Exploring a minibinder's interface with HypA

Target, hydrogenase maturation factor HypA from Pseudomonadota: MHELSVCQSILSQVETIAQQHQATAVTLIQLKIGSLSGVETPLLINAWTIASADTIAAEARLEIEEMPITIYCPSCDRESSAKANRMVCSHCGEWRTQLVSGDEMLLQSIELDKPTERENV

Starting minibinder, 88 residues: GATEKERVFLDIRVRRPRESVYDEETGEAYYKPISPEETATVTVTTDDGKKAEATLTAPFADEDDEEEEEDFYEQITALILKLYALLQ

Modelled complex:
Amino acid sequence: MHELSVCQSILSQVETIAQQHQATAVTLIQLKIGSLSGVETPLLINAWTIASADTIAAEARLEIEEMPITIYCPSCDRESSAKANRMVCSHCGEWRTQLVSGDEMLLQSIELDKPTERENV
Amino acid sequence: GATEKERVFLDIRVRRPRESVYDEETGEAYYKPISPEETATVTVTTDDGKKAEATLTAPFADEDDEEEEEDFYEQITALILKLYALLQ
């Protein structure tokens, strides 16, 4: 399942960062997911529950921002919103456009719990 | 024991060159990839505001090719660590 592979990748990145920072827990994970990414948010959430179990991120809050499709029209020199199967400028109807946003699949940030004191190696 | 919270910011953008397509039969307009490669741009920002950025280009890994997809994400993870080392 594609969403499970995505979750395993995110978890690997999160665990690597947490280890680098000597964290005891991951408390928040923020993702940006574009509608053109091929990732379905409900499936991603279910896959995350499976992938994160018994890991440092098992109790982390998962926050997903769904990114809208934004395009640039060279004919109008403007940006506008678009739909997945209708990538046309809302101002002039031109279909020869450039994607600005909507294909994201990224880890935006994480929040870590770390020990606060006592220098030990 | 006592703990403290730390926030780490990442911006990982993966892009594949593409072109506009109009399908006269369906009336649909969409984008089609035109490159066998994809590029990840990774920006790491520490909580004190220091930034480092780098790019990584690799052959596109189809979602059905799990081994190649895993390799690409491992390269991104290694790049994240390298960027953090530069900011230390």
């Amino acid at each position: 399942m594609h969403e499970l592979s995505v979750c395993q990748s995110i978890l690997s990145q999160v665990e690597t960062i947490a280890q680098q920072h000597q964290a005891t827990a991951v408390t928040l994970i923020q993702l940006k997911i574009g509608s053109l990414s091929g990732v379905e948010t409900p499936l991603l959430i279910n896959a995350w529950t499976i992938a994160s179990a018994d890991t440092i991120a098992a109790e982390a809050r998962l926050e997903i921002e769904e990114m809208p499709i934004t395009i640039y029209c060279p004919s109008c020199d403007r940006e506008s919103s678009a739909k997945a199967n209708r990538m046309v400028c809302s101002h002039c109807g031109e279909w020869r456009t450039q994607l600005v946003s909507g294909d994201e699949m990224l880890l935006q940030s994480i929040e870590l719990d770390k020990p606060t004191e006592r220098e030990n190696v | 024991g006592a703990t403290e919270k730390e926030r780490v910011f990442l911006d990982i953008r993966v892009r594949r060159p593409r072109e506009s397509v109009y399908d006269e039969e369906t009336g649909e307009a969409y984008y089609k990839p035109i490159s066998p490669e994809e590029t990840a741009t990774v920006t790491v920002t520490t909580d004190d505001g220091k930034k480092a950025e780098a790019t990584l280009t690799a052959p596109f890994a189809d979602e059905d090719d799990e081994e190649e997809e895993e390799d690409f994400y491992e390269q991104i993870t290694a790049l994240i660590l390298k960027l953090y080392a530069l900011l230390q």

The binder's first strand pairs with target Q108 to K114, its helix lies against the target's N-terminal helix, and its third and fourth strands reach target M87 and W95. All structures and binding effects here are computed, not measured. Each variant is compared with the parent, the best design so far. Mutations are always in the binder.

Q: First-strand T3 and K5 contact target K114 and E111/D113 respectively, and helix residue Y73 touches target S9. What do T3->S, K5->R and Y73->L do?

A: Computed binding is about the same, so the parent stays. Leucine still reaches S9. Binder R5 lacks the salt bridge to target D113, but binder R7 gains one to target E111, perhaps compensating.

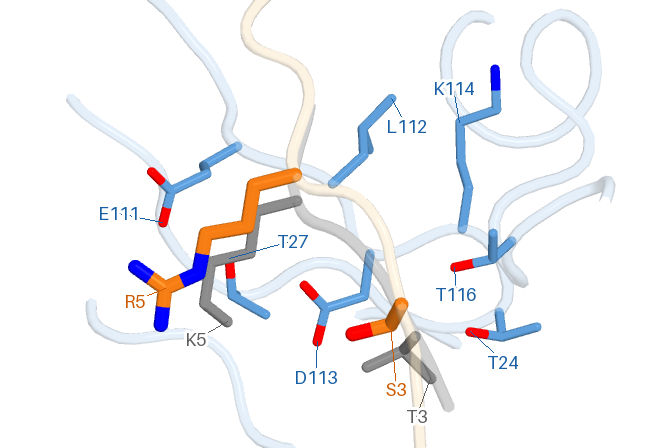
K5->R and T3->S near target E111, D113 and K114, with old side chains gray, new ones orange and target residues blue. Here and below, any dashes link polar atoms that lie close in one sampled model; the discussion ignores those that don't recur across predictions.

Q: Binder E6 bonds to target H21, L112 and K114, D11 grazes target L106, and A29 pairs with target N85 to M87. What about E6->P, D11->E and A29->E?

A: The predicted effect is neutral, and none is kept. Proline retains the backbone bond to L112 but loses the side-chain bonds. A salt bridge from binder E29 to target R86 may offset that.

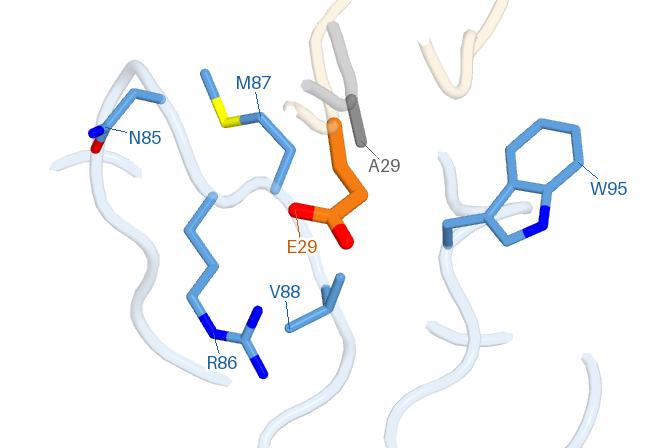
A29->E beside target R86, M87, V88 and W95.

Q: Binder A2 bonds to target T116, I12 skims target M105, and Y73 touches target S9. How do A2->G, I12->W and Y73->F fare?

A: The variant matches the parent in silico and is set aside. Phenylalanine adds target H2 and V6, and tryptophan rests on M105, but helix contacts with target T16 and Q20 disappear.

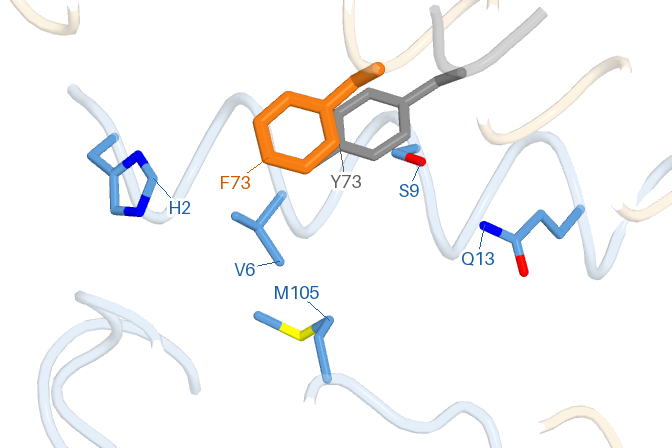
Y73->F near target H2, V6 and S9.

Q: Binder K5 forms a salt bridge with target D113, E28 touches target N85, and Y73 meets target S9. What follows from K5->G, E28->D and Y73->M?

A: Computed binding holds level, and the parent remains. The N85 and S9 contacts persist. Glycine gives up the salt bridge, suggesting it contributes little.

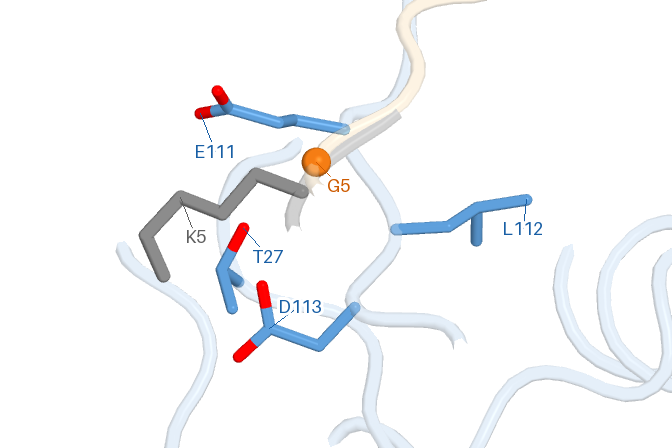
K5->G opposite target E111 and D113.

Q: Binder E6 pairs with target K114, L10 touches target I17 and L107, and fourth-strand Y31 nestles among target I71, M87 and T97 to L99. What do E6->W, L10->Y and Y31->S do?

A: Predicted binding is essentially unchanged, so none carries forward. Of the tyrosine's partners, serine keeps only M87. New second-strand contacts, including a backbone bond to target M105, may balance the loss.

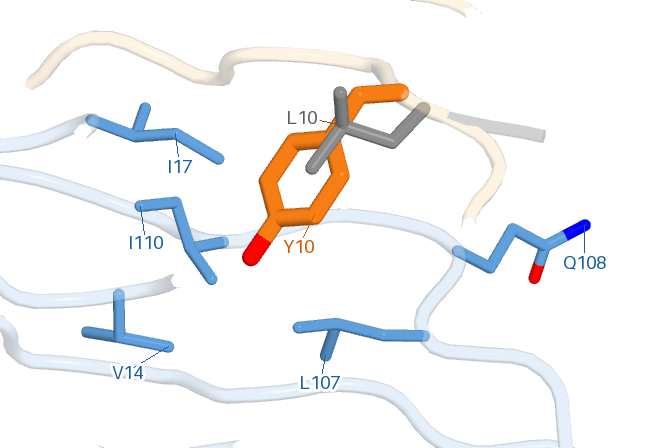
L10->Y near target I17, L107 and Q108.

Q: Binder E4 bonds to the backbone of target K114, while K5 and R18 pair with target D113 and D103. What about E4->S, K5->D and R18->N?

A: The predicted effect is again neutral, leaving the parent in place. Both salt bridges vanish, and binder D5 faces acidic target E111 and D113. The backbone bond survives and may matter more than these charges.

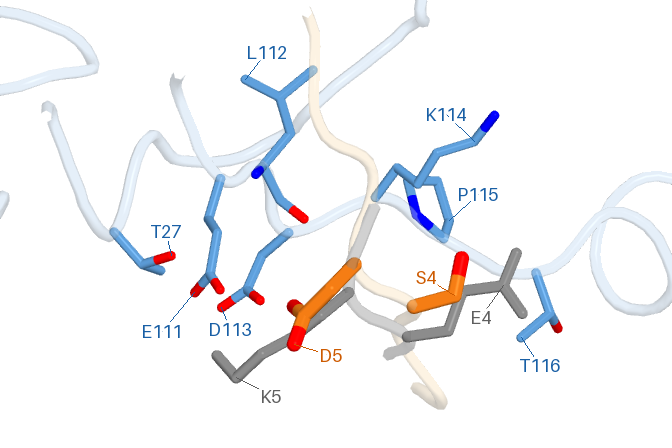
E4->S and K5->D near target E111, D113 and K114.

Q: Second-strand V14 grazes target D103, third-strand Y22 rests on target W95, and Y73 touches target S9. How do V14->I, Y22->F and Y73->F fare?

A: The variant outperforms in silico and becomes the parent. Binder F22 keeps W95, while F73 spreads across target S5, V6, S9 and M105. A nonpolar ring plausibly suits that patch, but Y73->F also appeared in a neutral variant, so it cannot take sole credit.

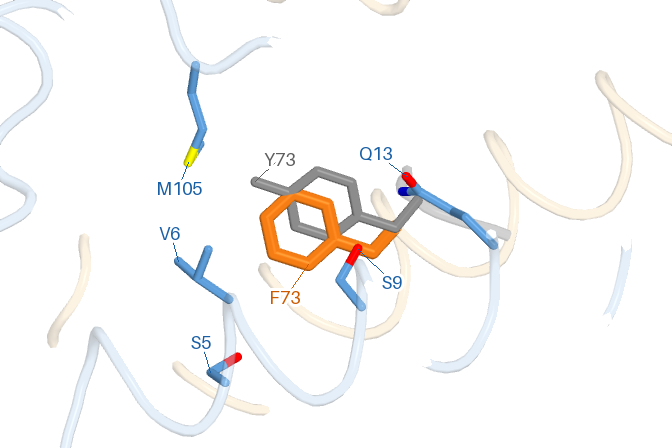
Y73->F beside target S5, V6, S9 and M105.

Q: Binder Y30 skims target M87, F73 covers the patch around target V6, and helix residue L81 touches target T16 and Q20. What follows from Y30->V, F73->M and L81->A?

A: Computed binding goes down, and the parent stays. Valine reaches target N85, but methionine only grazes S9 and Q13, and alanine loses T16. Looser helix packing is a possible cause, although methionine at 73 was tolerated earlier.

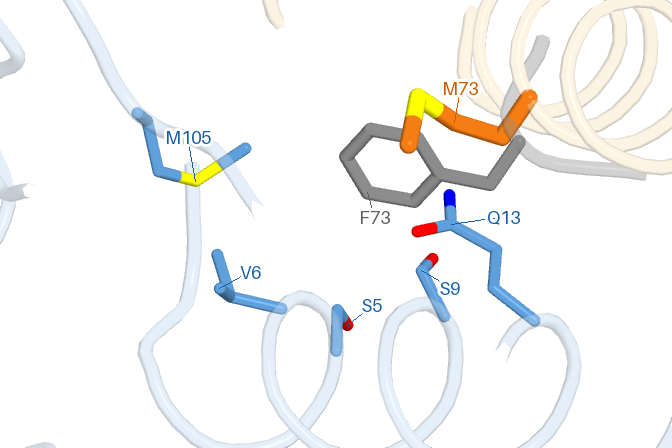
F73->M near target S9 and Q13.

Q: Binder E4 bonds to target K114, L10 touches target I17, and loop residue D47 lies near target H21. What do E4->R, L10->F and D47->E do?

A: Predicted binding hardly moves, and none is adopted. Phenylalanine adds target L107 to I110. Arginine pairs with target E117 but approaches positively charged K114, so gains and costs may cancel.

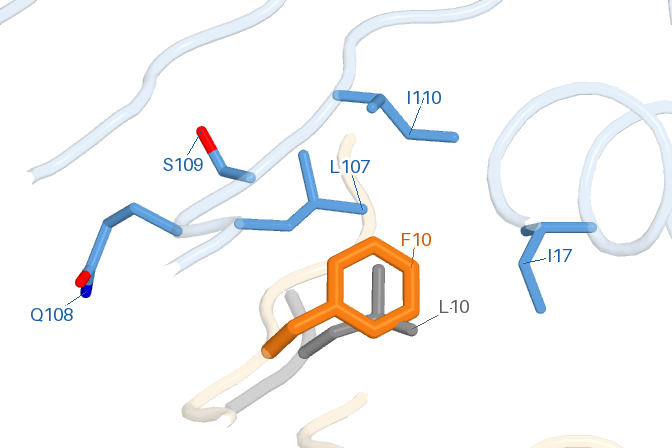
L10->F among target I17, L107 and I110.

Q: Binder R7 hydrogen-bonds to target Q30 and S109 beside E111, F73 covers the V6 patch, and helix residue Y84 meets target Q20 and H21. What about R7->E, F73->V and Y84->D?

A: They are predicted to weaken binding and are dropped. Glutamate loses those hydrogen bonds and likely repels E111. Valine reaches only target S9, and aspartate keeps H21 but loses Q20.

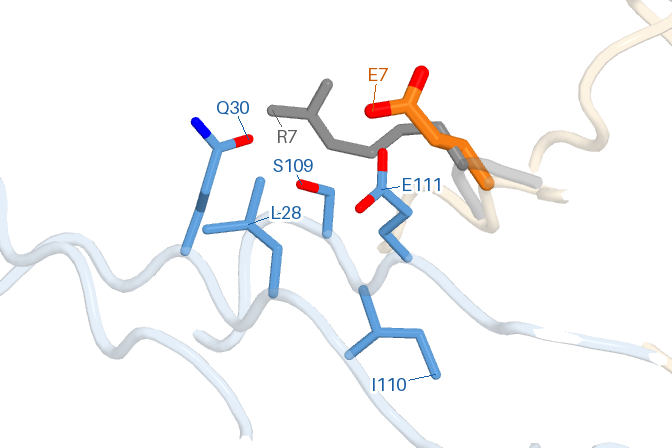
R7->E near target Q30, S109 and E111.

Q: Binder V8 touches target I17, H21 and L112, A29 rests on target M87, and helix residue E66 bonds to target M1. How do V8->I, A29->M and E66->K fare?

A: The variant underperforms in silico, so the parent stands. Isoleucine trades I17 for target I110, and methionine reaches target R86, V88 and W95. Lysine loses the M1 bond, perhaps because an acid better suits the target's positive amino terminus.

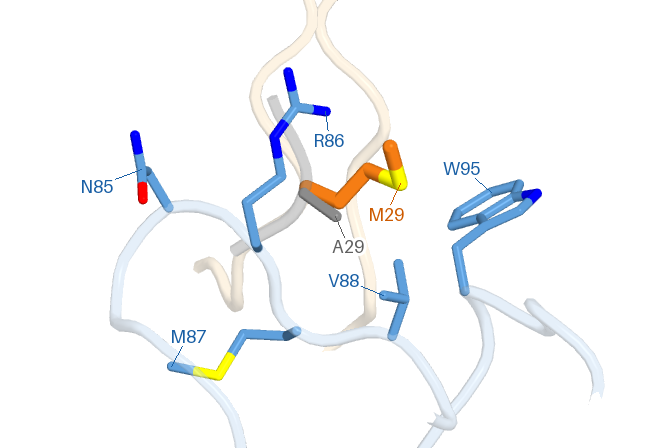
A29->M beside target R86, V88 and W95.

Q: Binder R7 bonds to target Q30 and S109, V8 sits by target I17, and Y31 bonds to target T97 to L99. What follows from R7->S, V8->F and Y31->V?

A: The predicted effect is negative, and all are discarded. Phenylalanine adds target I110, but serine loses the arginine's bonds and valine touches only target M87. Since serine at 31 was tolerated, the loss of R7 is a reasonable suspect.

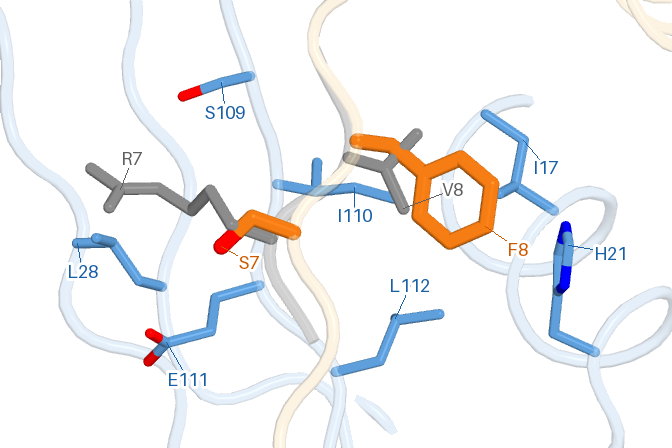
V8->F and R7->S near target I17, H21, I110 and E111.

Q: Binder T3 skims target D113, V8 touches target I17, H21 and L112, and V21 grazes target W95. What do T3->S, V8->I and V21->A do?

A: They are predicted to strengthen binding, giving a new parent. Serine hydrogen-bonds to D113, isoleucine retains H21 and L112, and binder D47 gains a salt bridge to target K114. Both T3->S and V8->I appeared earlier without benefit, so the combination or V21->A may matter.

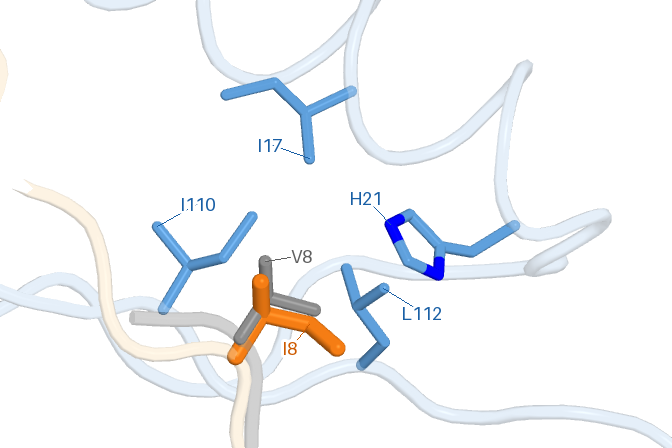
V8->I beside target H21, I110 and L112.

Q: Binder Y31 sits among target I71, M87 and L99, F73 covers target V6, and helix residue I76 touches target Q13. What about Y31->R, F73->Y and I76->V?

A: Computed binding goes down sharply, and the parent is retained. Tyrosine at 73 actually extends its contacts, but arginine loses I71 and valine loses Q13. A charge in a largely nonpolar site and thinner helix packing could both contribute.

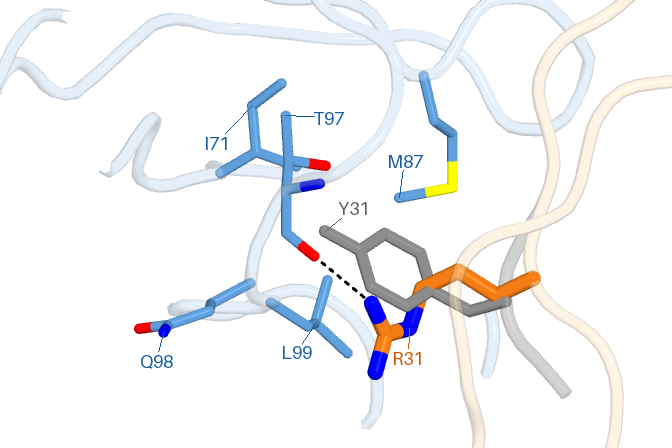
Y31->R near target I71, M87, T97 and L99.

Q: Binder R18 contacts target L36 and L99, F73 lies on target S5, V6 and S9, and L81 touches target T16. How do R18->E, F73->P and L81->I fare?

A: They are predicted to destabilize the complex greatly and are dropped. Isoleucine keeps T16, but glutamate loses L36 and proline scarcely reaches S9. Proline lacks a backbone NH and may also distort the binder's helix.

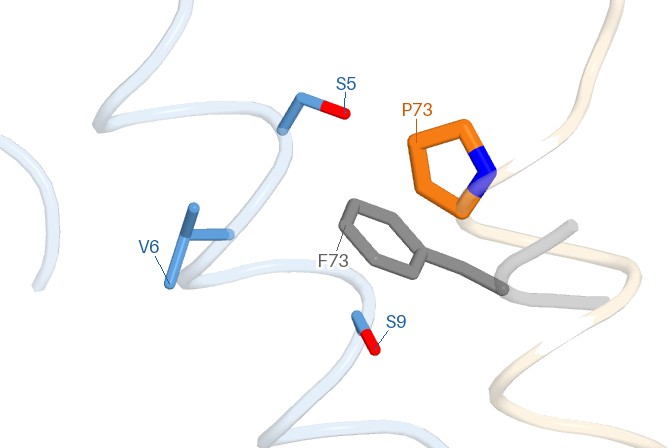
F73->P opposite target S5, V6 and S9.

Q: Binder R7 bonds to target Q30, second-strand R15 engages target V100, D103 and E104, and terminal Q88 grazes target Q20. What follows from R7->Y, R15->Q and Q88->M?

A: The variant underperforms badly in silico, so the parent stays. Tyrosine bonds to target E111 but loses Q30, glutamine forfeits the D103 salt bridge, and methionine finds no lasting partner. Removing positive charge beside acidic target residues probably hurts.

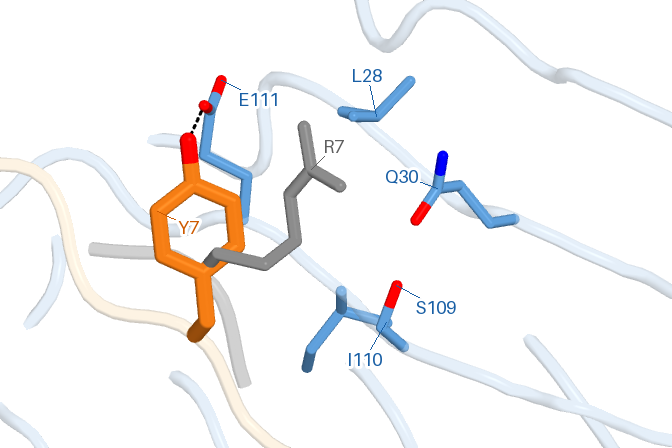
R7->Y near target Q30, S109 and E111.

Q: Binder E4 contacts target K114 and T116, third-strand S20 meets target W95 and T97, and E53 has no regular target partner. What do E4->R, S20->P and E53->S do?

A: Computed binding goes up, and this becomes the parent. Arginine keeps the backbone bond to K114 despite their like charges, and serine stays clear of the target. Proline's ring lies against target W95 and R96, a plausible benefit, though no variant isolates it.

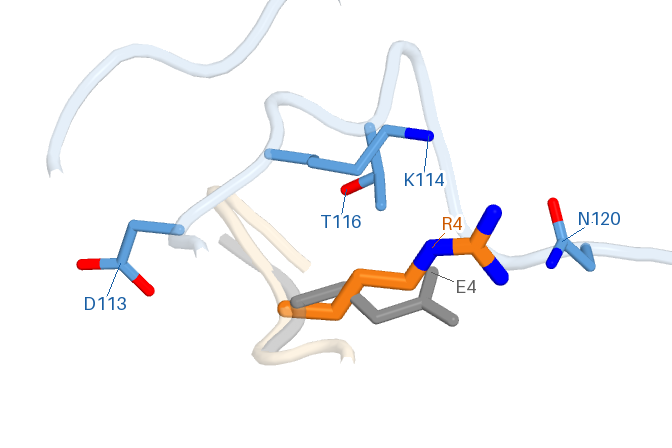
E4->R near target K114 and T116.

Q: Binder A2 bonds to target T116, I12 pairs with and leans on target L107, and I76 touches target Q13. What about A2->W, I12->V and I76->N?

A: The predicted effect is strongly negative, and the parent is kept. Tryptophan preserves the T116 bond, but valine loses its hold on L107 and asparagine leaves Q13. Both replacements of I76 accompany large drops, suggesting that its nonpolar bulk matters.

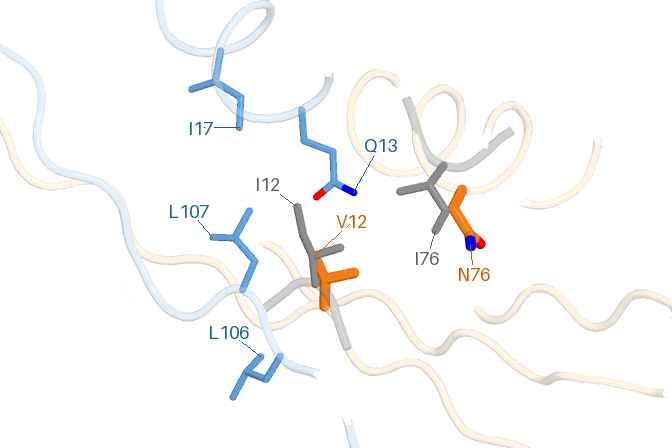
I12->V and I76->N near target Q13 and L107.

The best design carries T3->S, E4->R, V8->I, V14->I, S20->P, V21->A, Y22->F, E53->S and Y73->F. It far outperforms the start in silico, with a confidently predicted interface.

Final sequence: GASRKERIFLDIRIRRPREPAFDEETGEAYYKPISPEETATVTVTTDDGKKASATLTAPFADEDDEEEEEDFFEQITALILKLYALLQ

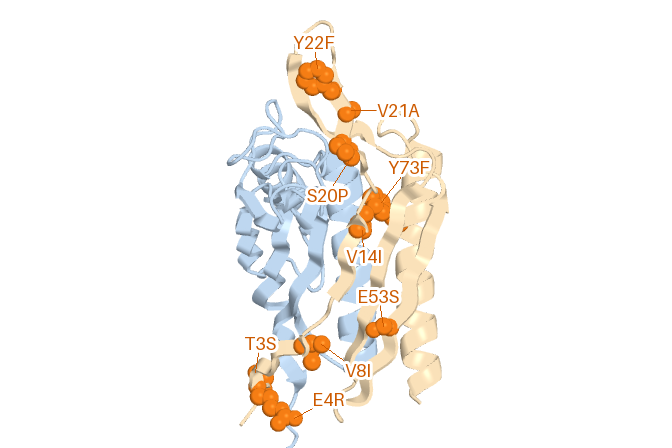
The final complex, target pale blue and binder pale orange, with side chains that differ from the start as orange spheres.

The predictions favor backbone pairing along target M105 to T116, with nonpolar binder residues at 8, 10 and 12 against target L112, I17 and L107. On the binder's helix, they favor F73 over target V6, I76 against Q13, L81 against T16 and Y84 by H21. Binder P20 and F22 suit target W95, while Y31 fits near target M87 and L99, although serine there was tolerated once. Binder R7 supplies a hydrogen bond to target Q30, and R15 a positive charge for target D103. Charge at binder positions 4 and 5 seems less important.

Because mutations came in groups, these preferences are inferences. The predictions argue against replacing R7 or R15, shrinking I76, and placing proline or valine at 73, arginine at 31 or lysine at 66.